# Nanobody variants against a glutamine amidotransferase domain

The target was a glutamine amidotransferase domain-containing protein from the FCB group of bacteria.

Target sequence: MAVFPGGFPRVLILDYSVDRSEGPLFSKYVPSGSEAIVSSVFSGDGIPSASSFSHVMHTGSSLSICVDADFVPEAAGIVEECVGLGIPQVGVCYGHQLLCRALLGPEAVGRCPEGIEAGWMDVDMMGSGLKIPGASGRVRVLQSHFDRVEAVPAGAEIVASNGHTRIQAFVDGSRRLMGFQFHPEFDREDGNNMFRRDRELLEVNGIDVDEVLAGGPSIDTGAVFFGYFFGGRWFHR

Starting nanobody: QVQLQESGGGLVQAGGSLRLSCAVSGINFKFLQMYWYRQAPGKQRELVAIIDSRDGTYYADSAKGRFTISRDNTKNTVYLQMDNLKPEDTAVYYCNAEDWTGQYWGQGTQVTVSS

Co-folded model of the target and the binder:
């Protein structure tokens, strides 16, 4: 585990969103007393080395993981650097897919044959995921994706699933990786604002937006899932 | 039958300008993420610029400050304004469109910058 001078964690948030809106949502869940550094892959300053950080978080994006953007090899390099240094990483939606693509290649990800998954949707926690405090059983989460992970690294455990997407979450204690296809960072208000903004897109995909807006999570998914990530009980040493 | 047609390429002297266009048909343009790529002879294809469905933009380092991507949803067209052109900008430029149904490519337009 990386240790900072002075003992305070320093968290790198790699923001893959084209509009740079995702990084700030993650900052709310960095533990108090920690420093959060948001770095956009679109800033032109390059991706910082992971060696000065205790944790790395990879955000979502409107881009498809199947697009070979020129930042992808650099981001893959950071993923591998963190694995080598023992720095815990979490990926959300695009970031979840990026972790698997970086380690297994492009065949680990793909376009959802079932179509888009969007709305306040259920995922079923399984395996060691049933031990996540506040998240046992079936959890209502924000979904917005048309790509997914098809394979996780050898030794990783699938810890959430649903009928649309088999790999909704995974944990790899040896490489210190955690991934979520859903978006824990959106509370009900932020999530519903996104769905209202995207109403026309969702409706052409057959999604009843008024029904979606009536739903929502019963738990603080950011506190639950990012709390588990930062708690450190999911990996060895 | 999604179609992307690039135009506006040609021969230009160094320091000059060109405006590339990509007209899109057969798909709802307003939901598209639009990309410009280029490929010089003997080189890998590289991303030049992105404009997403909400007009967010990204430029590769080689294009930043010289190129401007834009879109006109009433004409179903994306543009790449290229200023202060250099010989290393010589390439075939490709338009690419993406939404939840997949990715779609144009056939490319040649840009040649003479010294």
């Amino acid at each position: 585990m990386a240790v900072f001078p002075g003992g305070f964690p320093r968290v790198l948030i790699l923001d893959y969103s084209v509009d740079r809106s995702e990084g700030p949502l993650f900052s709310k869940y960095v533990p108090s007393g920690s420093e959060a550094i948001v770095s956009s892959v679109f800033s032109g300053d390059g991706i910082p080395s992971a060696s000065s950080f205790s944790h790395v978080m990879h955000t979502g994006s409107s881009l498809s993981i199947c697009v070979d953007a020129d930042f992808v090899p650099e981001a893959a390099g950071i993923v591998e650097e963190c694995v080598g240094l023992g720095i815990p990483q979490v990926g959300v939606c695009y970031g979840h897919q990026l972790l698997c693509r970086a380690l297994l290649g492009p065949e680990a990800v793909g376009r959802c044959p079932e179509g888009i998954e969007a709305g306040w949707m259920d995922v079923d926690m399984m395996g060691s995921g049933l031990k996540i405090p506040g998240a046992s059983g079936r959890v209502r989460v924000l979904q917005s994706h048309f790509d997914r992970v098809e394979a996780v690294p050898a030794g990783a455990e699938i810890v959430a699933s649903n009928g649309h997407t088999r790999i909704q979450a995974f944990v790899d204690g040896s490489r210190r990786l955690m991934g979520f296809q859903f978006h824990p960072e959106f509370d009900r208000e932020d999530g519903n604002n996104m769905f209202r903004r995207d109403r026309e897109l969702l409706e052409v995909n057959g999604i009843d937006v008024d029904e979606v807006l009536a739903g929502g999570p019963s738990i603080d998914t950011g506190a639950v899932f990012f709390g588990y990530f930062f708690g450190g009980r999911w990996f060895h040493r | 039958q999604v179609q992307l047609q690039e135009s506006g390429g040609g021969l230009v002297q160094a320091g000059g300008s060109l405006r590339l266009s990509c007209a899109v048909s057969g798909i709802n343009f307003k939901f598209l993420q639009m990309y410009w790529y280029r490929q010089a002879p003997g080189k890998q294809r590289e991303l030049v610029a992105i404009i997403d469905s909400r007009d967010g933009t990204y430029y590769a380092d080689s294009a930043k400050g010289r190129f401007t991507i834009s879109r006109d949803n009433t004409k179903n067209t994306v543009y790449l304004q290229m200023d202060n052109l250099k010989p290393e900008d010589t390439a075939v430029y490709y338009c690419n469109a993406e939404d939840w149904t997949g990715q779609y490519w144009g056939q490319g337009t040649q840009v040649t910058v003479s010294s």

The target site combined loop residues (including V18, F42, S62 to S64 and F146), the strand residue R111, and a helical face bearing charged R197, D198 and E200 beside hydrophobic L201 and V204. Numbering runs sequentially along each chain, not by an antibody scheme.

All structures and outcomes here were predicted by a structural model and, though plausible, remain untested.

## Variant 1

The nanobody's CDR2 loop received three mutations: R to F at position 54, T to S at 57 and Y to F at 58. R54 had formed a salt bridge with target D198 while lying against R197, T57 had grazed target V18, and Y58 had rested on target F42.

The modelled interaction became much weaker, so the starting design remained the current lead. No reliable binding pose emerged, leaving no contacts to explain the loss.

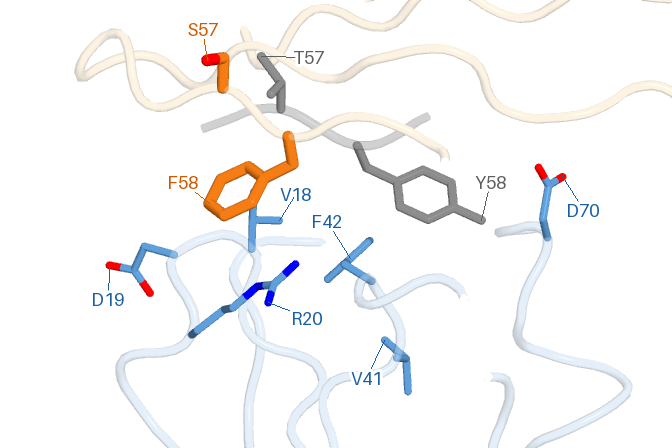
Y to F at 58 and T to S at 57 near target V18, D19 and F42, with old side chains gray, new ones orange and target residues blue. In every panel, a dashed line is a polar contact in that particular model; the text follows the consensus of the predictions, so the two can differ.

## Variant 2

This variant combined F to L at position 31, Y to L at 58 and G to A at 102. F31 had lain against target E200, L201 and V204, Y58 against target F42, and G102 had brushed target R111.

The predicted interaction weakened. The new residues kept those contacts, and L58 added target F71, but binder Q33 stopped packing against target S62 and binder E98 lost its hydrogen bond to target S64. These indirect losses may have mattered.

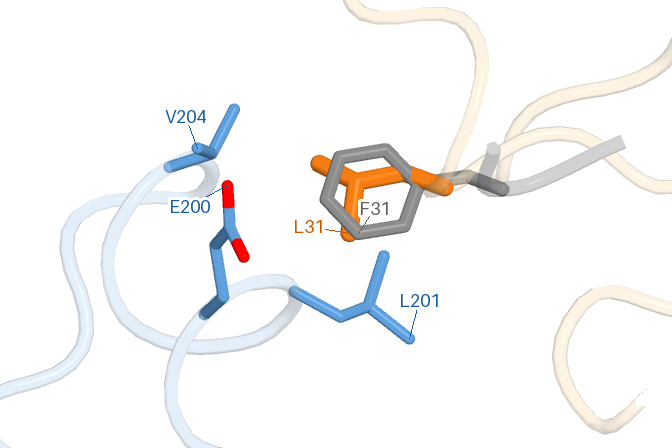
F to L at 31, with target E200, L201 and V204.

## Variant 3

The mutation was W to V at position 100, in CDR3. The tryptophan had contacted target F146, L201, V204 and N205, hydrogen bonding to N205 and, through its backbone, to R111.

The result was a weaker modelled interaction. Valine reached only target F146 and N205, without either hydrogen bond, and binder Q33 lost hold of target S62. Valine was probably too small to span this largely hydrophobic patch.

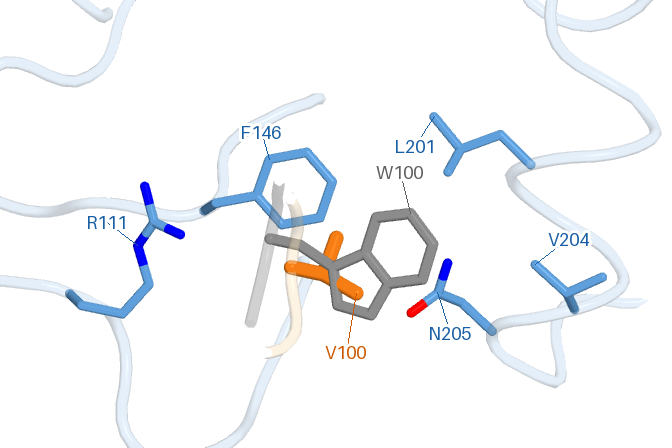
W to V at 100, with target R111, F146, L201, V204 and N205.

## Variant 4

G to S at position 56 altered a CDR2 residue that had only skimmed target V18.

The modelled interaction grew stronger, and this variant became the current lead. Serine settled against target D19, suggesting that a small polar side chain filled space beside the acidic residue that glycine had left empty.

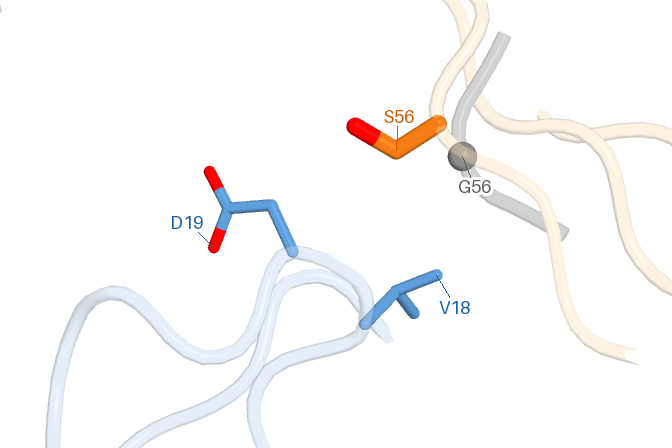
G to S at 56, with target V18 and D19.

## Variant 5

F to L at position 31 came with Q to N at 33 and T to E at 101. F31 had covered target E200, L201 and V204, Q33 had packed against and hydrogen bonded to target S62, and T101 had scarcely met target R111.

Predicted binding was weaker. L31 kept the helix contacts, N33 retained only the bond to the target S62 backbone, and E101 still hardly reached target R111. No single mutation could be blamed.

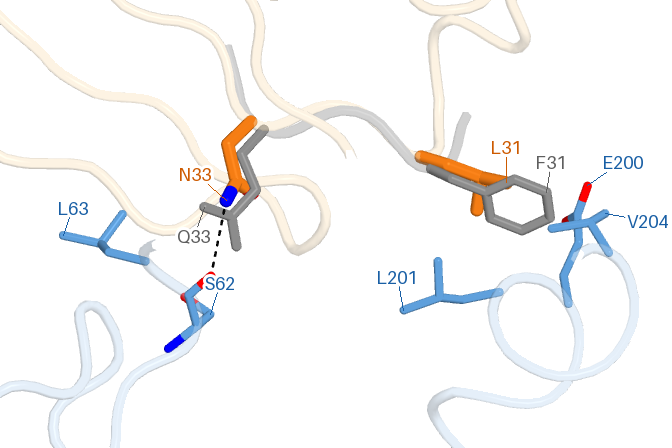
F to L at 31 and Q to N at 33, with target S62, E200, L201 and V204.

## Variant 6

E to D at position 98 shortened a CDR3 side chain that had formed a salt bridge with target R111 and had packed against and hydrogen bonded to target S64.

The modelled interaction weakened sharply. Aspartate kept the salt bridge but lost target S64. Binder W100 gained target I116 while losing V204 and its bond to R111, and binder K30 no longer packed against target E200. The shorter reach may have shifted the interface in this background.

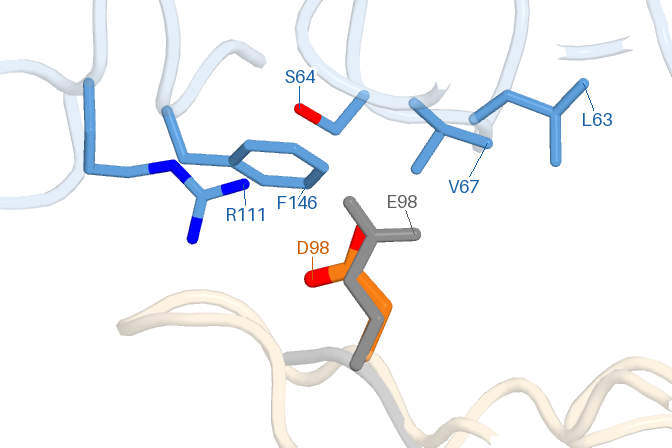
E to D at 98, with target S64, V67 and R111.

## Variant 7

S to R at position 53 replaced a CDR2 residue with no lasting target contact.

This strengthened the modelled interaction and was carried forward. Arginine formed a salt bridge with target D198 and lay against L201, although binder Q103 lost target V67. A long aliphatic stem with a positive tip likely suited this helix, where acidic and hydrophobic residues adjoin.

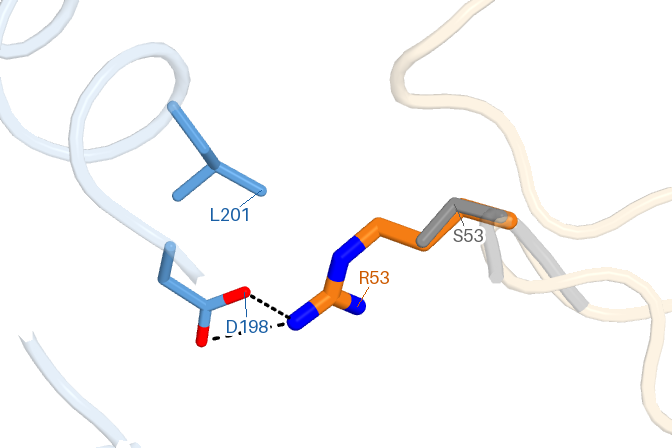
S to R at 53, with target D198 and L201.

## Variant 8

Next came R to Y at position 54. The arginine had paired with target D198 while sitting near the like charge of target R197.

Predicted strength was essentially unchanged, and the current lead kept arginine. Tyrosine leaned on target R197 and hydrogen bonded to D198, so relief from repulsion may have offset the lost salt bridge.

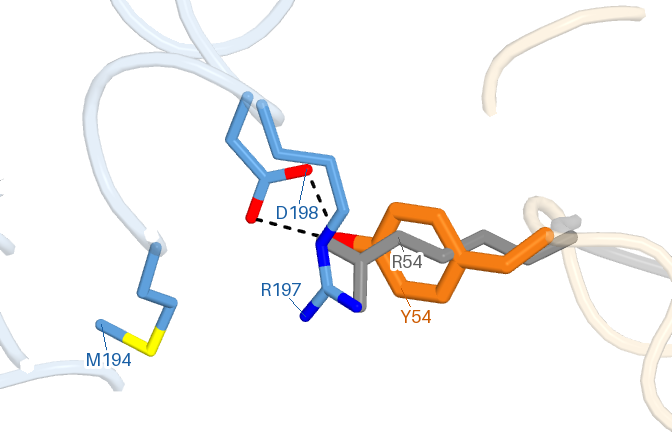
R to Y at 54, with target M194, R197 and D198.

## Variant 9

Q to N at position 33, in CDR1, was now made alone. In the current lead, the glutamine hydrogen bonded to target S62.

A stronger modelled interaction made this the current lead. Asparagine bonded to the target S62 backbone. Further hydrogen bonds linked binder Y37 to the target D68 backbone, binder D52 to target S62, and binder E98 to the target S64 backbone, while binder W100 lost its bond to target R111. The shorter amide perhaps let its neighbours settle closer.

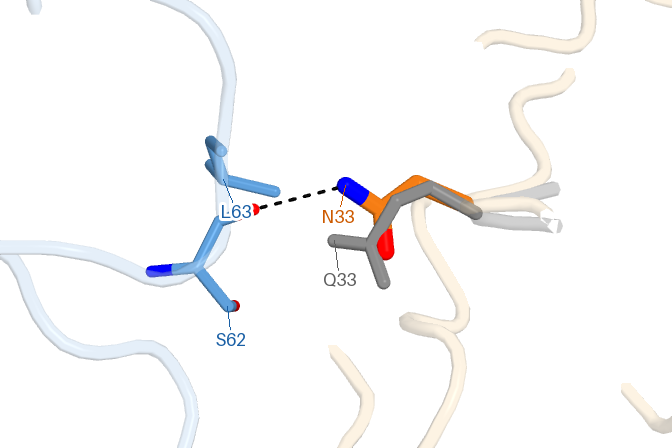
Q to N at 33, with target S62 and L63.

## Variant 10

K to R at position 30 exchanged a CDR1 lysine that had lain against target E200 in a salt bridge.

The modelled interaction held about steady, and lysine stayed. Arginine made the same contacts, though binder W100 lost target I116. Either positive side chain appeared adequate.

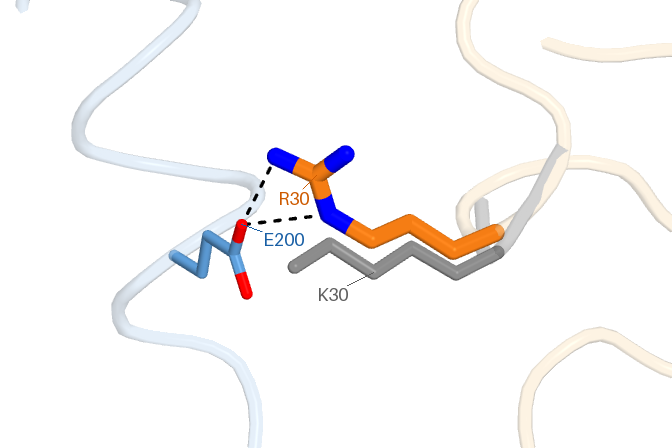
K to R at 30, with target E200.

## Variant 11

The mutations were D to G at position 55, Y to Q at 58 and E to D at 98. D55 had lacked a steady partner, Y58 had rested on target F42, and E98 had engaged target S64, V67 and R111.

The predicted interaction got stronger, and all three entered the current lead. G55 had no steady contact, Q58 touched target V18 and F42 and hydrogen bonded to the V18 backbone, and D98 kept only its salt bridge to target R111. Binder I50 and D52 gained packing with target F42 and V18, respectively. A better CDR2 fit may have compensated for the aspartate, which had been costly alone, but no mutation's share was isolated.

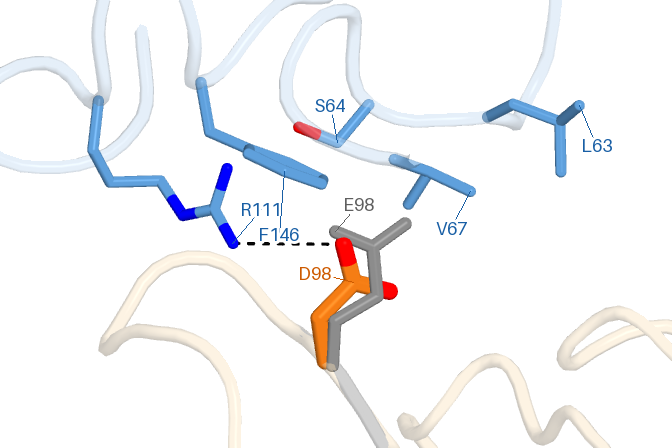
E to D at 98, with target S64, V67 and R111.

## Variant 12

Q to G at position 58 removed the side chain that had touched target V18 and F42 and bonded to the V18 backbone.

Modelled binding stayed about level, and glutamine was retained. Glycine hardly reached either target residue, so the glutamine's contacts apparently contributed little on balance.

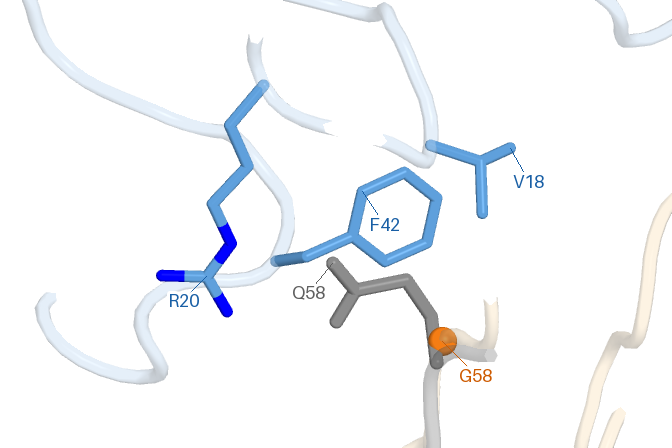
Q to G at 58, with target V18, R20 and F42.

## Variant 13

This variant carried R to Y at position 54, S to V at 56 and D to R at 99. R54 had paired with target D198, S56 had sat against target V18 and D19, and the D99 backbone had bonded to target R111.

The modelled interaction was far weaker, with no dependable placement of the nanobody. Since tyrosine at 54 had been tolerated earlier, the other mutations or the combination seemed likelier causes.

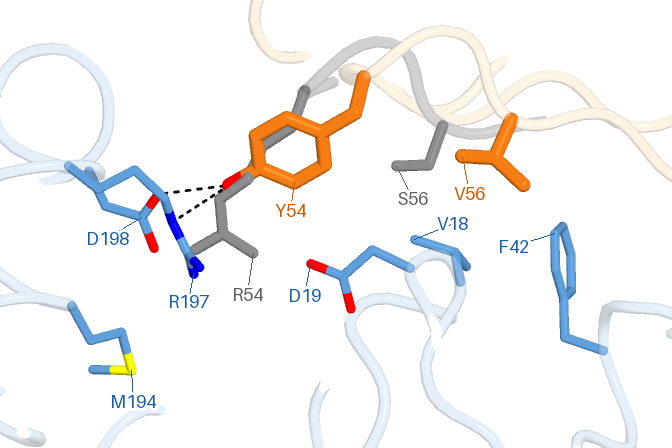
R to Y at 54 and S to V at 56, with target V18, D19, R197 and D198.

## Variant 14

D to H at position 98 replaced the aspartate that had formed a salt bridge with target R111.

Predicted binding weakened greatly. Histidine contacted target S64 and V67 and hydrogen bonded to R111, but the salt bridge vanished, as did bonds from binder D52 to target S62 and binder G102 to target R111. Extra packing seemingly could not replace the negative charge.

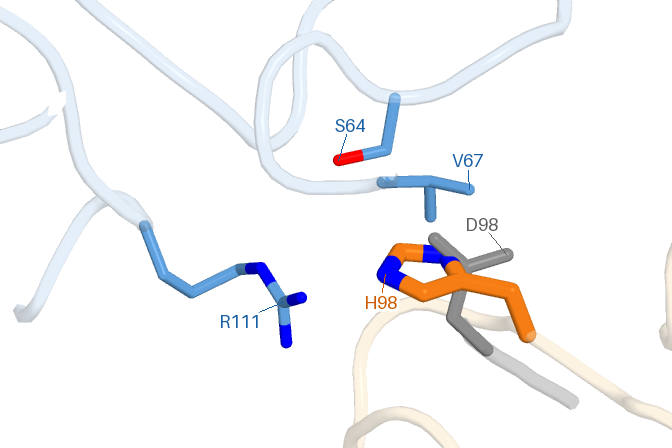
D to H at 98, with target S64, V67 and R111.

## Variant 15

Q to M at position 103 changed a CDR3 residue in glancing contact with target C66, V67 and R111.

There was little change in the modelled interaction, and the current lead stood. Methionine nestled against target C66 and V67, but this hydrophobic contact brought no evident gain.

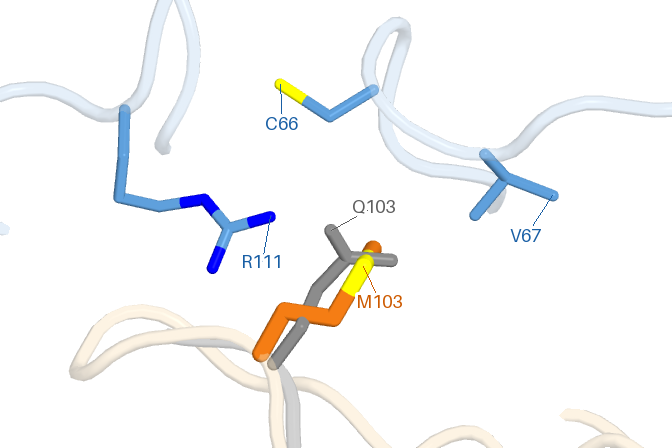
Q to M at 103, with target C66, V67 and R111.

## Variant 16

K to Y at position 30 accompanied I to L at 50 and S to N at 56. K30 had paired with target E200, I50 had contacted target F42 and L63, and S56 had met target V18 and D19.

The modelled interaction got weaker. Y30 traded the salt bridge for a hydrogen bond, L50 added target V18, and N56 kept only target D19. Binder D52 lost target V18 and S62, and binder R53 lost target L201. Either the missing charge pair or a disturbed CDR2 could have been responsible.

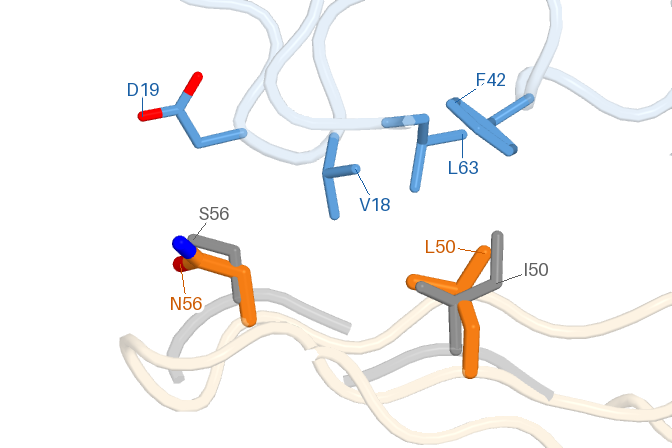
I to L at 50 and S to N at 56, with target V18, D19, F42 and L63.

## Variant 17

I to L at position 50 was combined with T to L at 57 and W to N at 100. I50 had touched target F42 and L63, T57 had grazed target V18, and W100 had spanned target I116, F146, L201, V204 and N205.

A much weaker predicted interaction followed. L50 exchanged target L63 for V18, L57 remained peripheral, and N100 touched only target F146. Losing the large ring was a plausible cause, as valine alone at 100 had also been unfavorable.

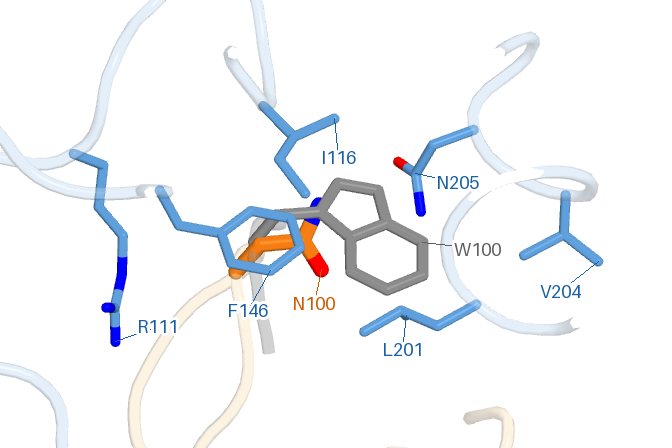
W to N at 100, with target I116, F146, L201, V204 and N205.

## The best design and what the target favors

Variant 11 was the best design, with a far stronger modelled interaction than the start. It carried Q to N at position 33, S to R at 53, D to G at 55, G to S at 56, Y to Q at 58 and E to D at 98.

Final nanobody: QVQLQESGGGLVQAGGSLRLSCAVSGINFKFLNMYWYRQAPGKQRELVAIIDRRGSTQYADSAKGRFTISRDNTKNTVYLQMDNLKPEDTAVYYCNADDWTGQYWGQGTQVTVSS

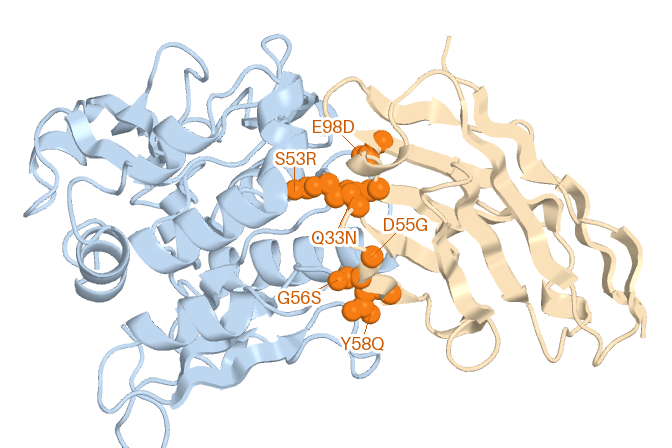
The final complex, with the target pale blue, the nanobody pale orange and mutated side chains as orange spheres.

The predictions favored a large aromatic at binder position 100, bridging target F146 and the helix, and an acid at 98 facing target R111, whose suitable length appeared to depend on the surrounding sequence. Along the helix, they favored arginine at 53 for target D198 and L201, with lysine or arginine at 30 for target E200. Binder F31 was retained, though leucine was only tried there alongside other mutations. Against the target loops, short polar side chains did best: asparagine at 33 for target S62 and serine at 56 for target D19.

Binder positions 54, 58 and 103 each tolerated a substitution. The predictions argued against shrinking the tryptophan at 100, removing the charge at 98 or shortening that acid in isolation, and, less certainly, against leucine at 31 or 50 and larger side chains at 56.